# Tuning a minibinder against a minor capsid protein

The target is the minor capsid protein from Heliobacteriaceae.

Target sequence: MKVMDLIQYLCNRVEAVYFANRFPPTGPDDCVVVTIFGGGPPDRNIRRPSFQVMVRSKHPAQAEQKAGEFLDMLHQKRGFQIGSEQVILCNAQNSAPLYAGTDENGRSFYSVNFSILLEVD

Starting binder: MKEVIKLLAEMFNMPEEETEKQVKESLKDKGISESDTKAVRRFIMNLVKHEPKELREKLEKLLNQ

Here is the predicted structure of the unmutated complex.
């Protein structure tokens, strides 16, 4: 699963400024970072990646609400594609967005984490 | 296409080489030839549609060259 394909999927469904892997040194206060992790072990043609959407905003309630949009859209979602890869099931790892701190500029972070069952050739 | 990849990499905060690799793979997966300038433009502009206007306008100018 490629992060650019994941961003393409997400940006068609949730309005946000997207970055990959890390927040850049500059950029808007309100944005999201998408990160893919190895997740669980493989099983034949099944892969179990996980990914995180980290939402930043100057307004804590807005960060939480935006993170909730990703959670509501993706939890228990079945039978869709990211790039050329078939997602069998996507589950949120937590019932609600997780508060992930505040930076030196007073911007608040909320994360949502997902586990994917991915079918590869 | 080099200048387009440079700007995309900056916009998404990714290395240029990885950005080029992923864009080319995504175009291939969708059956879009890199020489099909209209389809490539639509693909890229959709990807960045929520990005800051100044960057989107710069990117669109590069794609029209």
């Amino acid at each position: 699963m490629k992060v650019m394909d994941l961003i393409q999927y997400l940006c068609n469904r949730v309005e946000a400024v997207y970055f990959a892997n890390r927040f850049p040194p500059t950029g808007p206060d309100d944005c999201v970072v998408v990160t893919i992790f190895g997740g669980g072990p493989p099983d034949r043609n099944i892969r179990r990646p996980s990914f995180q959407v980290m939402v930043r905003s100057k307004h804590p309630a807005q960060a939480e609400q935006k993170a909730g949009e990703f959670l509501d859209m993706l939890h228990q979602k079945r039978g869709f594609q990211i790039g050329s890869e078939q997602v069998i099931l996507c589950n949120a790892q937590n019932s609600a967005p997780l508060y992930a701190g505040t930076d030196e500029n007073g911007r608040s972070f909320y994360s949502v984490n997902f586990s994917i069952l991915l079918e590869v050739d | 296409m080099k200048e387009v990849i440079k700007l995309l990499a900056e916009m998404f905060n990714m290395p240029e080489e990885e950005t080029e690799k992923q864009v080319k793979e995504s175009l291939k997966d969708k059956g879009i030839s890199e020489s099909d300038t209209k389809a490539v433009r639509r693909f890229i502009m959709n990807l960045v549609k929520h990005e800051p206007k100044e960057l989107r306008e710069k990117l669109e100018k590069l794609l029209n060259q």

All structures and binding effects here come from computation rather than measurement.

## Step 1: T19V

Does the T19V variant bind the target less well than the starting design, our first reference?

Prediction: No, about as well. Binder position 19, in helix 2, makes no lasting target contact as either threonine or valine, so trading a hydroxyl for a methyl seems to matter little. The reference keeps T19.

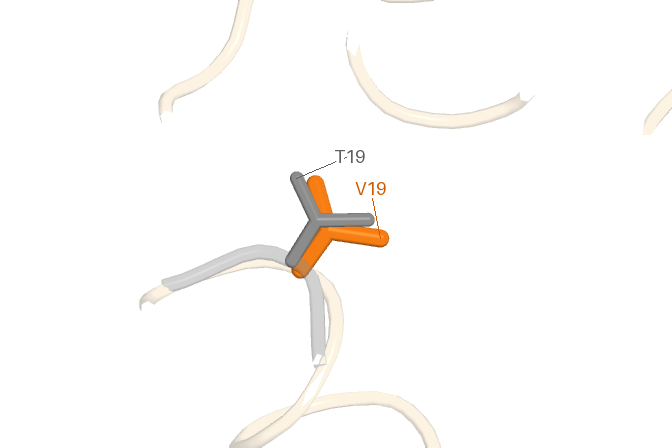
T19V, with the old side chain gray and the new one orange; target residues, blue in these close-ups, are too distant to appear here. In every panel, a dashed line is a polar contact in that particular model; the text follows the consensus of the predictions, so the two can differ.

## Step 2: S26D+D29E

Does S26D+D29E compromise binding relative to the reference?

Prediction: Yes, severely. In the reference's helix 2, S26 hydrogen-bonds to target D5, while D29, also near D5, forms a salt bridge with target K2 and a hydrogen bond with target S84. The variant cannot be placed reliably on the target. Another carboxylate beside D5 may cause repulsion, though neither mutation is tested alone.

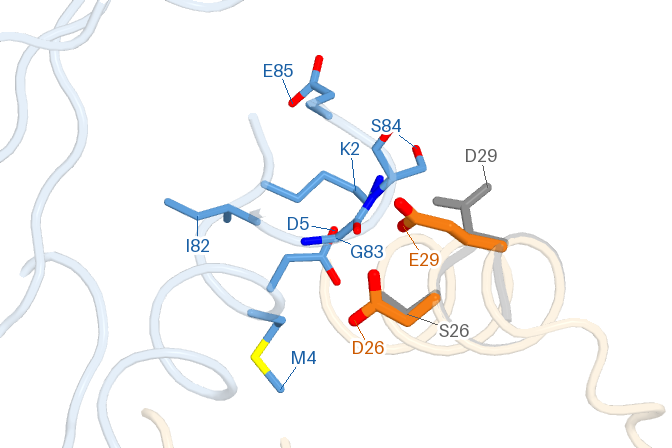
S26D+D29E overlaid on the reference pose, near target K2, D5 and S84.

## Step 3: K30R+F43Y

True or false: with K30R+F43Y, the binder no longer binds as well as the reference.

Prediction: False; it binds better now. In helix 2, K30 only grazes target Q8, whereas R30 forms a salt bridge with target D5. In helix 3, either ring at position 43 rests against Q8. The new charge pair is the likelier explanation, but the mutations arrive together. Both enter the reference.

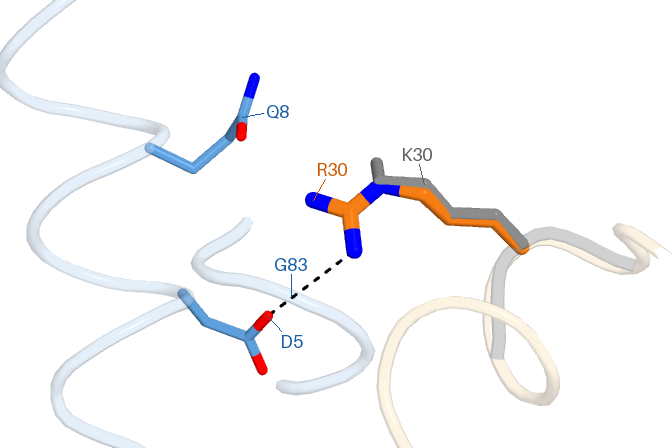
K30R with target D5, Q8 and G83.

## Step 4: L47S

How would you describe the impact of L47S on binding?

Prediction: Strongly negative, most likely. L47, in helix 3, lies against target Q8, and with serine no dependable binding pose emerges. A small polar side chain probably cannot replace leucine's nonpolar bulk against the target helix. L47 stays.

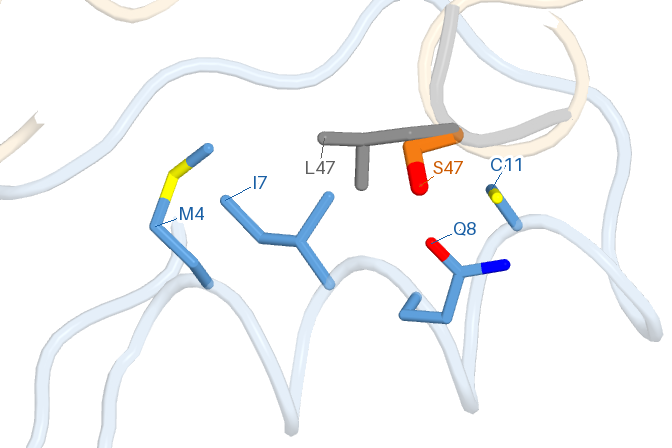
L47S overlaid on the reference pose, beside target M4, I7, Q8 and C11.

## Step 5: D29E+H50F

Does binding get worse or better with D29E+H50F?

Prediction: Much worse, most likely. E29 preserves aspartate's interactions with target K2 and S84. In the loop after helix 3, F50 still touches target C11 and E15, but loses histidine's hydrogen bond to the C11 backbone. That casts suspicion on position 50. Neither mutation is kept.

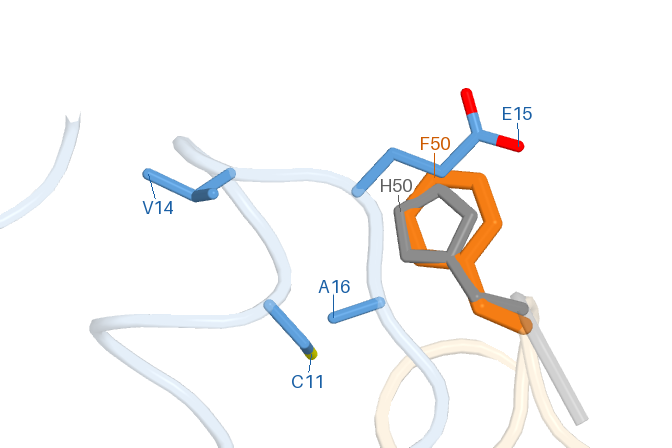
H50F with target C11, V14, E15 and A16.

## Step 6: H50F

Does the variant with H50F alone bind less well than the reference?

Prediction: Yes, far less well, so this mutation needs no help from D29E to do harm. Phenylalanine retains the packing against target C11 and E15 but has no ring nitrogen to bond with the C11 backbone, the likely cause of the drop. Binder N13 also loses contact with target F19.

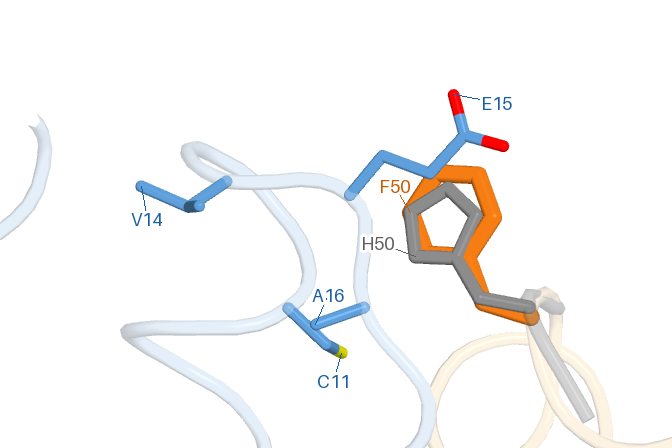
H50F as a single mutation, beside target C11, E15 and A16.

## Step 7: Y43F+H50S

Does Y43F+H50S compromise binding?

Prediction: Yes, badly. Y43 normally meets target Q8, and H50 meets target C11 and E15, but this variant has no trustworthy pose. Phenylalanine at 43 already packs against Q8 in the starting design, which points toward H50S. Serine can hydrogen-bond, yet may be too short to stand in for histidine.

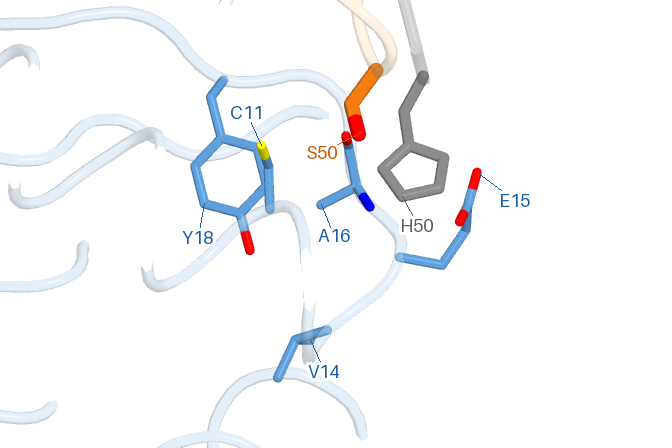
H50S overlaid on the reference pose, near target C11, E15 and Y18.

## Step 8: E51H

True or false: E51H leaves the binder with a weaker hold than the reference.

Prediction: False; binding improves. Like glutamate, histidine at this loop position hydrogen-bonds to the backbone of target Y18, and it adds packing against target V17. The ring seems to suit a spot offering both backbone and nonpolar surface. Binder H50 also gains contact with target A16, while binder N13 leaves target F19. E51H joins the reference.

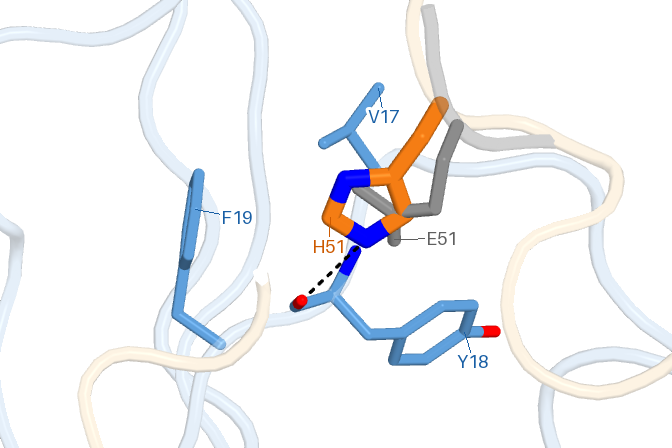
E51H with target V17, Y18 and F19.

## Step 9: S33P+K58E

What is the impact of S33P+K58E on binding?

Prediction: Negligible, most likely. Binder positions 33, in a loop, and 58, in helix 4, have no persistent target contact before or after. That may be why a rigid proline and a charge reversal are tolerated. Neither is carried forward.

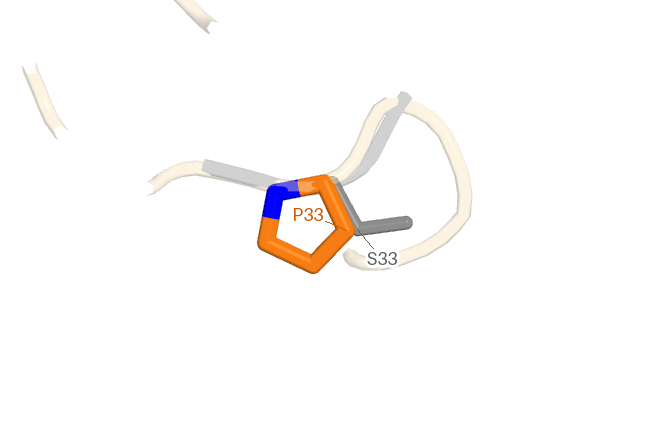
S33P, with no target residue close enough to draw.

## Step 10: T19V+K58E

Is binding worse or better with T19V+K58E?

Prediction: Worse, most likely. Unlike threonine, V19 now touches target M4, while position 58 remains out of contact. Both mutations appeared harmless in other settings, and the contacts do not explain this decline. The reference stands.

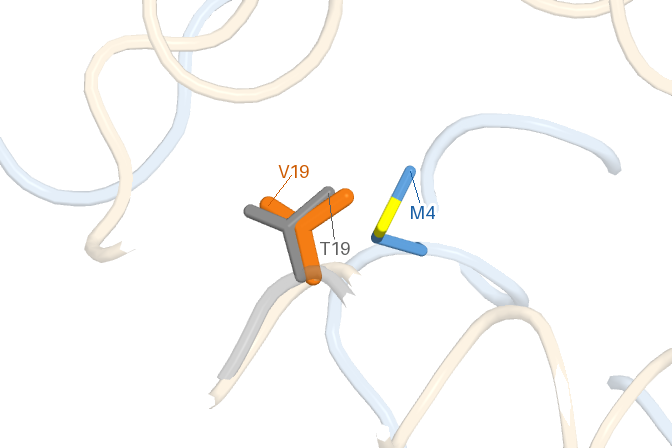
T19V beside target M4.

## Step 11: F12Q+K49H

Does the F12Q+K49H variant bind less well than the reference?

Prediction: Yes, much less well. F12, in helix 1, nestles against target M4, I7 and Y18. Glutamine keeps the backbone-to-backbone hydrogen bond with target A20 but gives up that hydrophobic packing. At binder loop position 49, histidine trades lysine's hydrogen bond with target N12 for one with the target C11 backbone. Losing the F12 ring is a plausible cause, though either mutation could contribute.

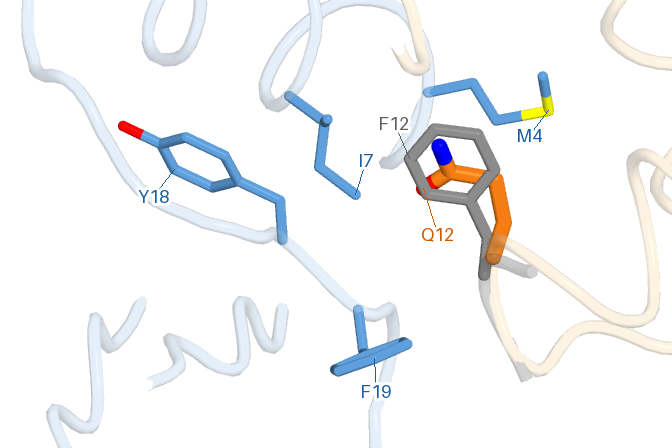
F12Q with target M4, I7, Y18 and F19.

## Step 12: F12A+M14Q

Is binding compromised by F12A+M14Q?

Prediction: Yes, greatly. Alanine removes the F12 packing, and Q14 only skims the surface where loop residue M14 lies against target V3, M4 and A20. Binder M11 takes over the backbone bond to A20, and binder N13 loses its hold on target R22 and P24. Stripping both hydrophobic side chains appears to shift this whole segment.

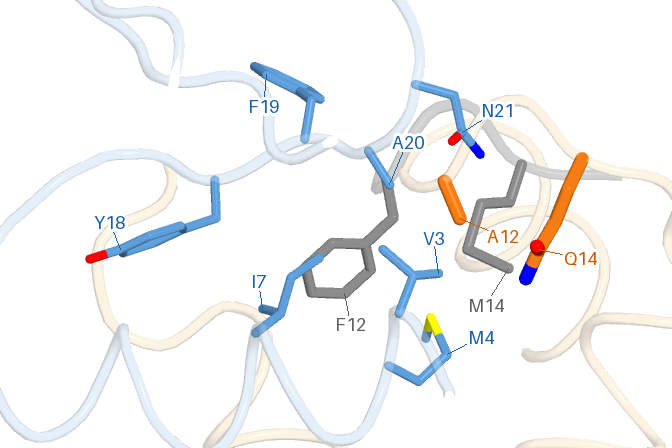
F12A+M14Q near target V3, M4, I7, Y18 and A20.

## Step 13: M11W+F12I

True or false: with M11W+F12I, binding falls short of the reference.

Prediction: True, it binds less well. In helix 1, both methionine and tryptophan at 11 merely brush target Y18 and F19. I12 retains contact with target I7 and the backbone bond to target A20, but misses M4 and Y18. Binder H50 also stops packing against target C11. Isoleucine seems only a partial substitute for the broad aromatic ring, although it is not tested alone.

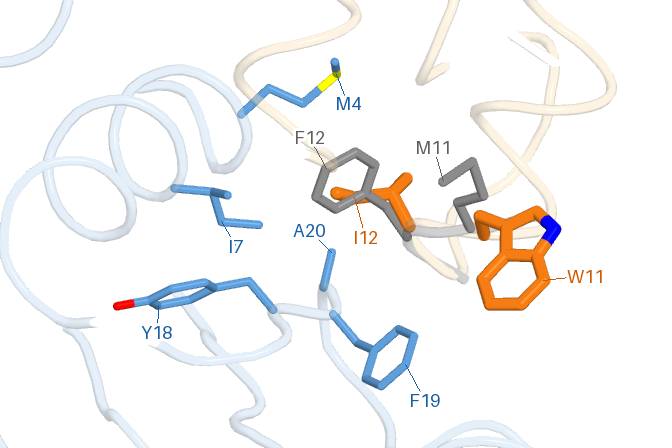
M11W+F12I with target M4, I7, Y18, F19 and A20.

## Step 14: E25K+L47V

How does E25K+L47V affect binding?

Prediction: Very negatively, most likely. E25, in helix 2, rests against target K2. Lysine hardly engages it, and the salt bridge from binder D29 to K2 disappears, consistent with an unwelcome positive charge. V47 still meets target Q8, though its shorter side chain may share the blame.

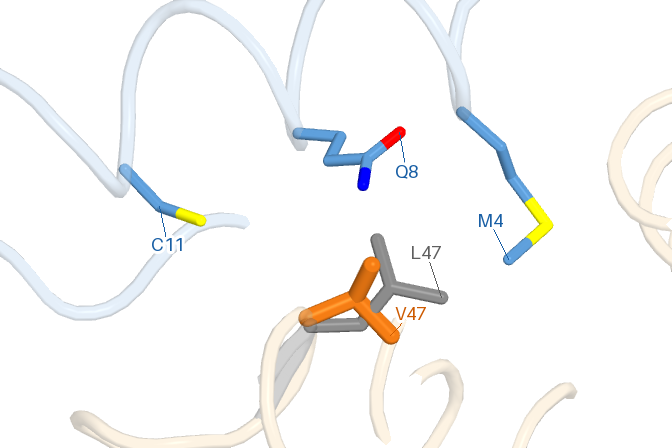
L47V with target M4, Q8 and C11.

## Step 15: P15E

Does P15E make binding worse or better?

Prediction: Most likely neither. This binder loop position forms no stable target contact as proline or glutamate, so the new charge probably faces solvent. The reference keeps P15.

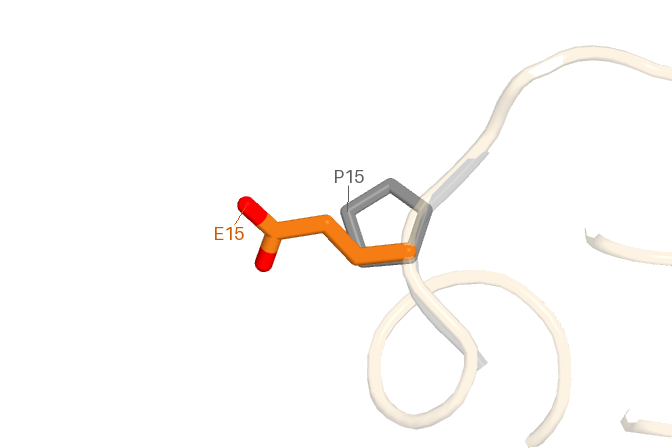
P15E, with no target residue near enough to show.

## Step 16: H50N+H51Y

Does the H50N+H51Y variant bind less well than the reference?

Prediction: Yes, by a wide margin. Y51 reproduces histidine's contacts with target V17 and Y18. N50 stays against target E15 and A16, but loses both the packing and the hydrogen bond at target C11, bonding to the A16 backbone instead. This suggests that the particular partner matters, though a cost from tyrosine cannot be excluded.

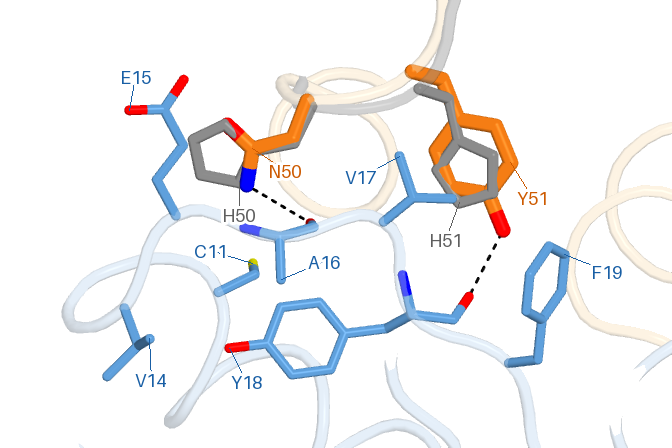
H50N+H51Y near target C11, E15, A16, V17 and Y18.

## Step 17: M14V

Does M14V compromise binding relative to the reference?

Prediction: Yes, sharply. The long, flexible methionine spans target V3, M4 and A20, whereas valine scarcely reaches A20. Binder Q22 also loses its hydrogen bond to the V3 backbone, and binder D29 its salt bridge with target K2. Position 14 apparently needs reach as well as hydrophobicity.

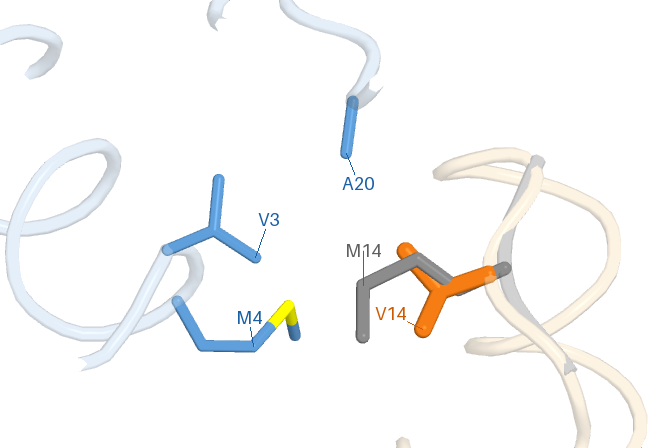
M14V with target V3, M4 and A20.

## Step 18: S26A+R30E

True or false: with S26A+R30E, the binder no longer matches the reference.

Prediction: True, it binds far less well. Alanine lacks the hydroxyl that links S26 to target D5. E30 gives up arginine's salt bridge with D5 and hydrogen bond with target Q8, and binder D29 loses its bridge to target K2. Together, the mutations deprive D5 of its partners and add a negative charge that probably repels it.

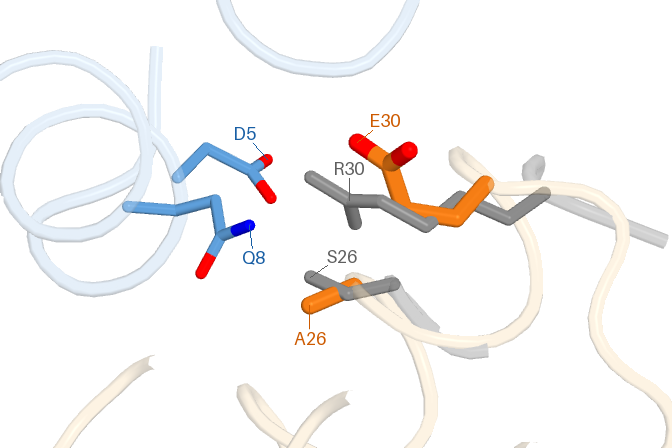
S26A+R30E with target D5 and Q8.

## Step 19: H50F+L55A

How would you describe the effect of H50F+L55A on binding?

Prediction: Negative, most likely. F50 lies against target E15 and A16 but neither packs against nor bonds to target C11. Position 55, in helix 4, has no sustained target contact either way. The drop is milder than in step 6, perhaps because binder H51 is now present and gains contact with target F19, though L55A also differs.

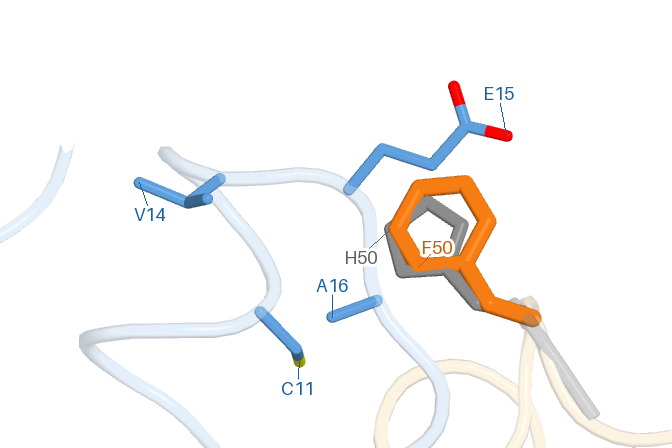
H50F among target C11, V14, E15 and A16.

## The final design

The best design is the reference from step 8, carrying K30R+F43Y+E51H. It is predicted to bind far better than the start, with a confidently modelled interface.

Final binder: MKEVIKLLAEMFNMPEEETEKQVKESLKDRGISESDTKAVRRYIMNLVKHHPKELREKLEKLLNQ

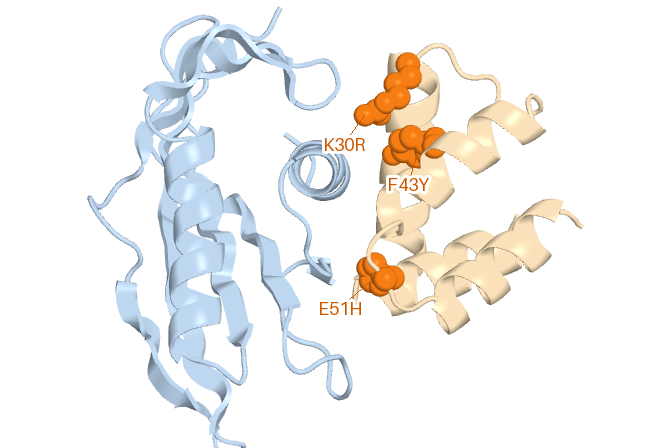
The final complex, with the target pale blue, the binder pale orange and the side chains changed by K30R+F43Y+E51H as orange spheres.

## What this target wants

The predictions favor generous hydrophobic cover over target V3, M4, I7, Y18 and A20, supplied by an aromatic F12 and a long M14 on the binder. Against target Q8, they favor the bulky pair Y43 and L47.

Along binder helix 2, the preferred designs complement the target's charges: acidic E25 and D29 face target K2, while the S26 hydroxyl and positively charged R30 meet target D5. In the loop after helix 3, histidines fare best, probably because they both pack and hydrogen-bond to backbone, H50 at target C11 and H51 at target V17 and Y18.

The predictions argue against shortening M14, putting serine at 47 or swapping H50 for a residue that loses the bond to target C11. With less certainty, since the evidence comes from paired mutations, they also disfavor smaller or polar residues at 12, a positive charge at 25, and negative charges at 26 or 30.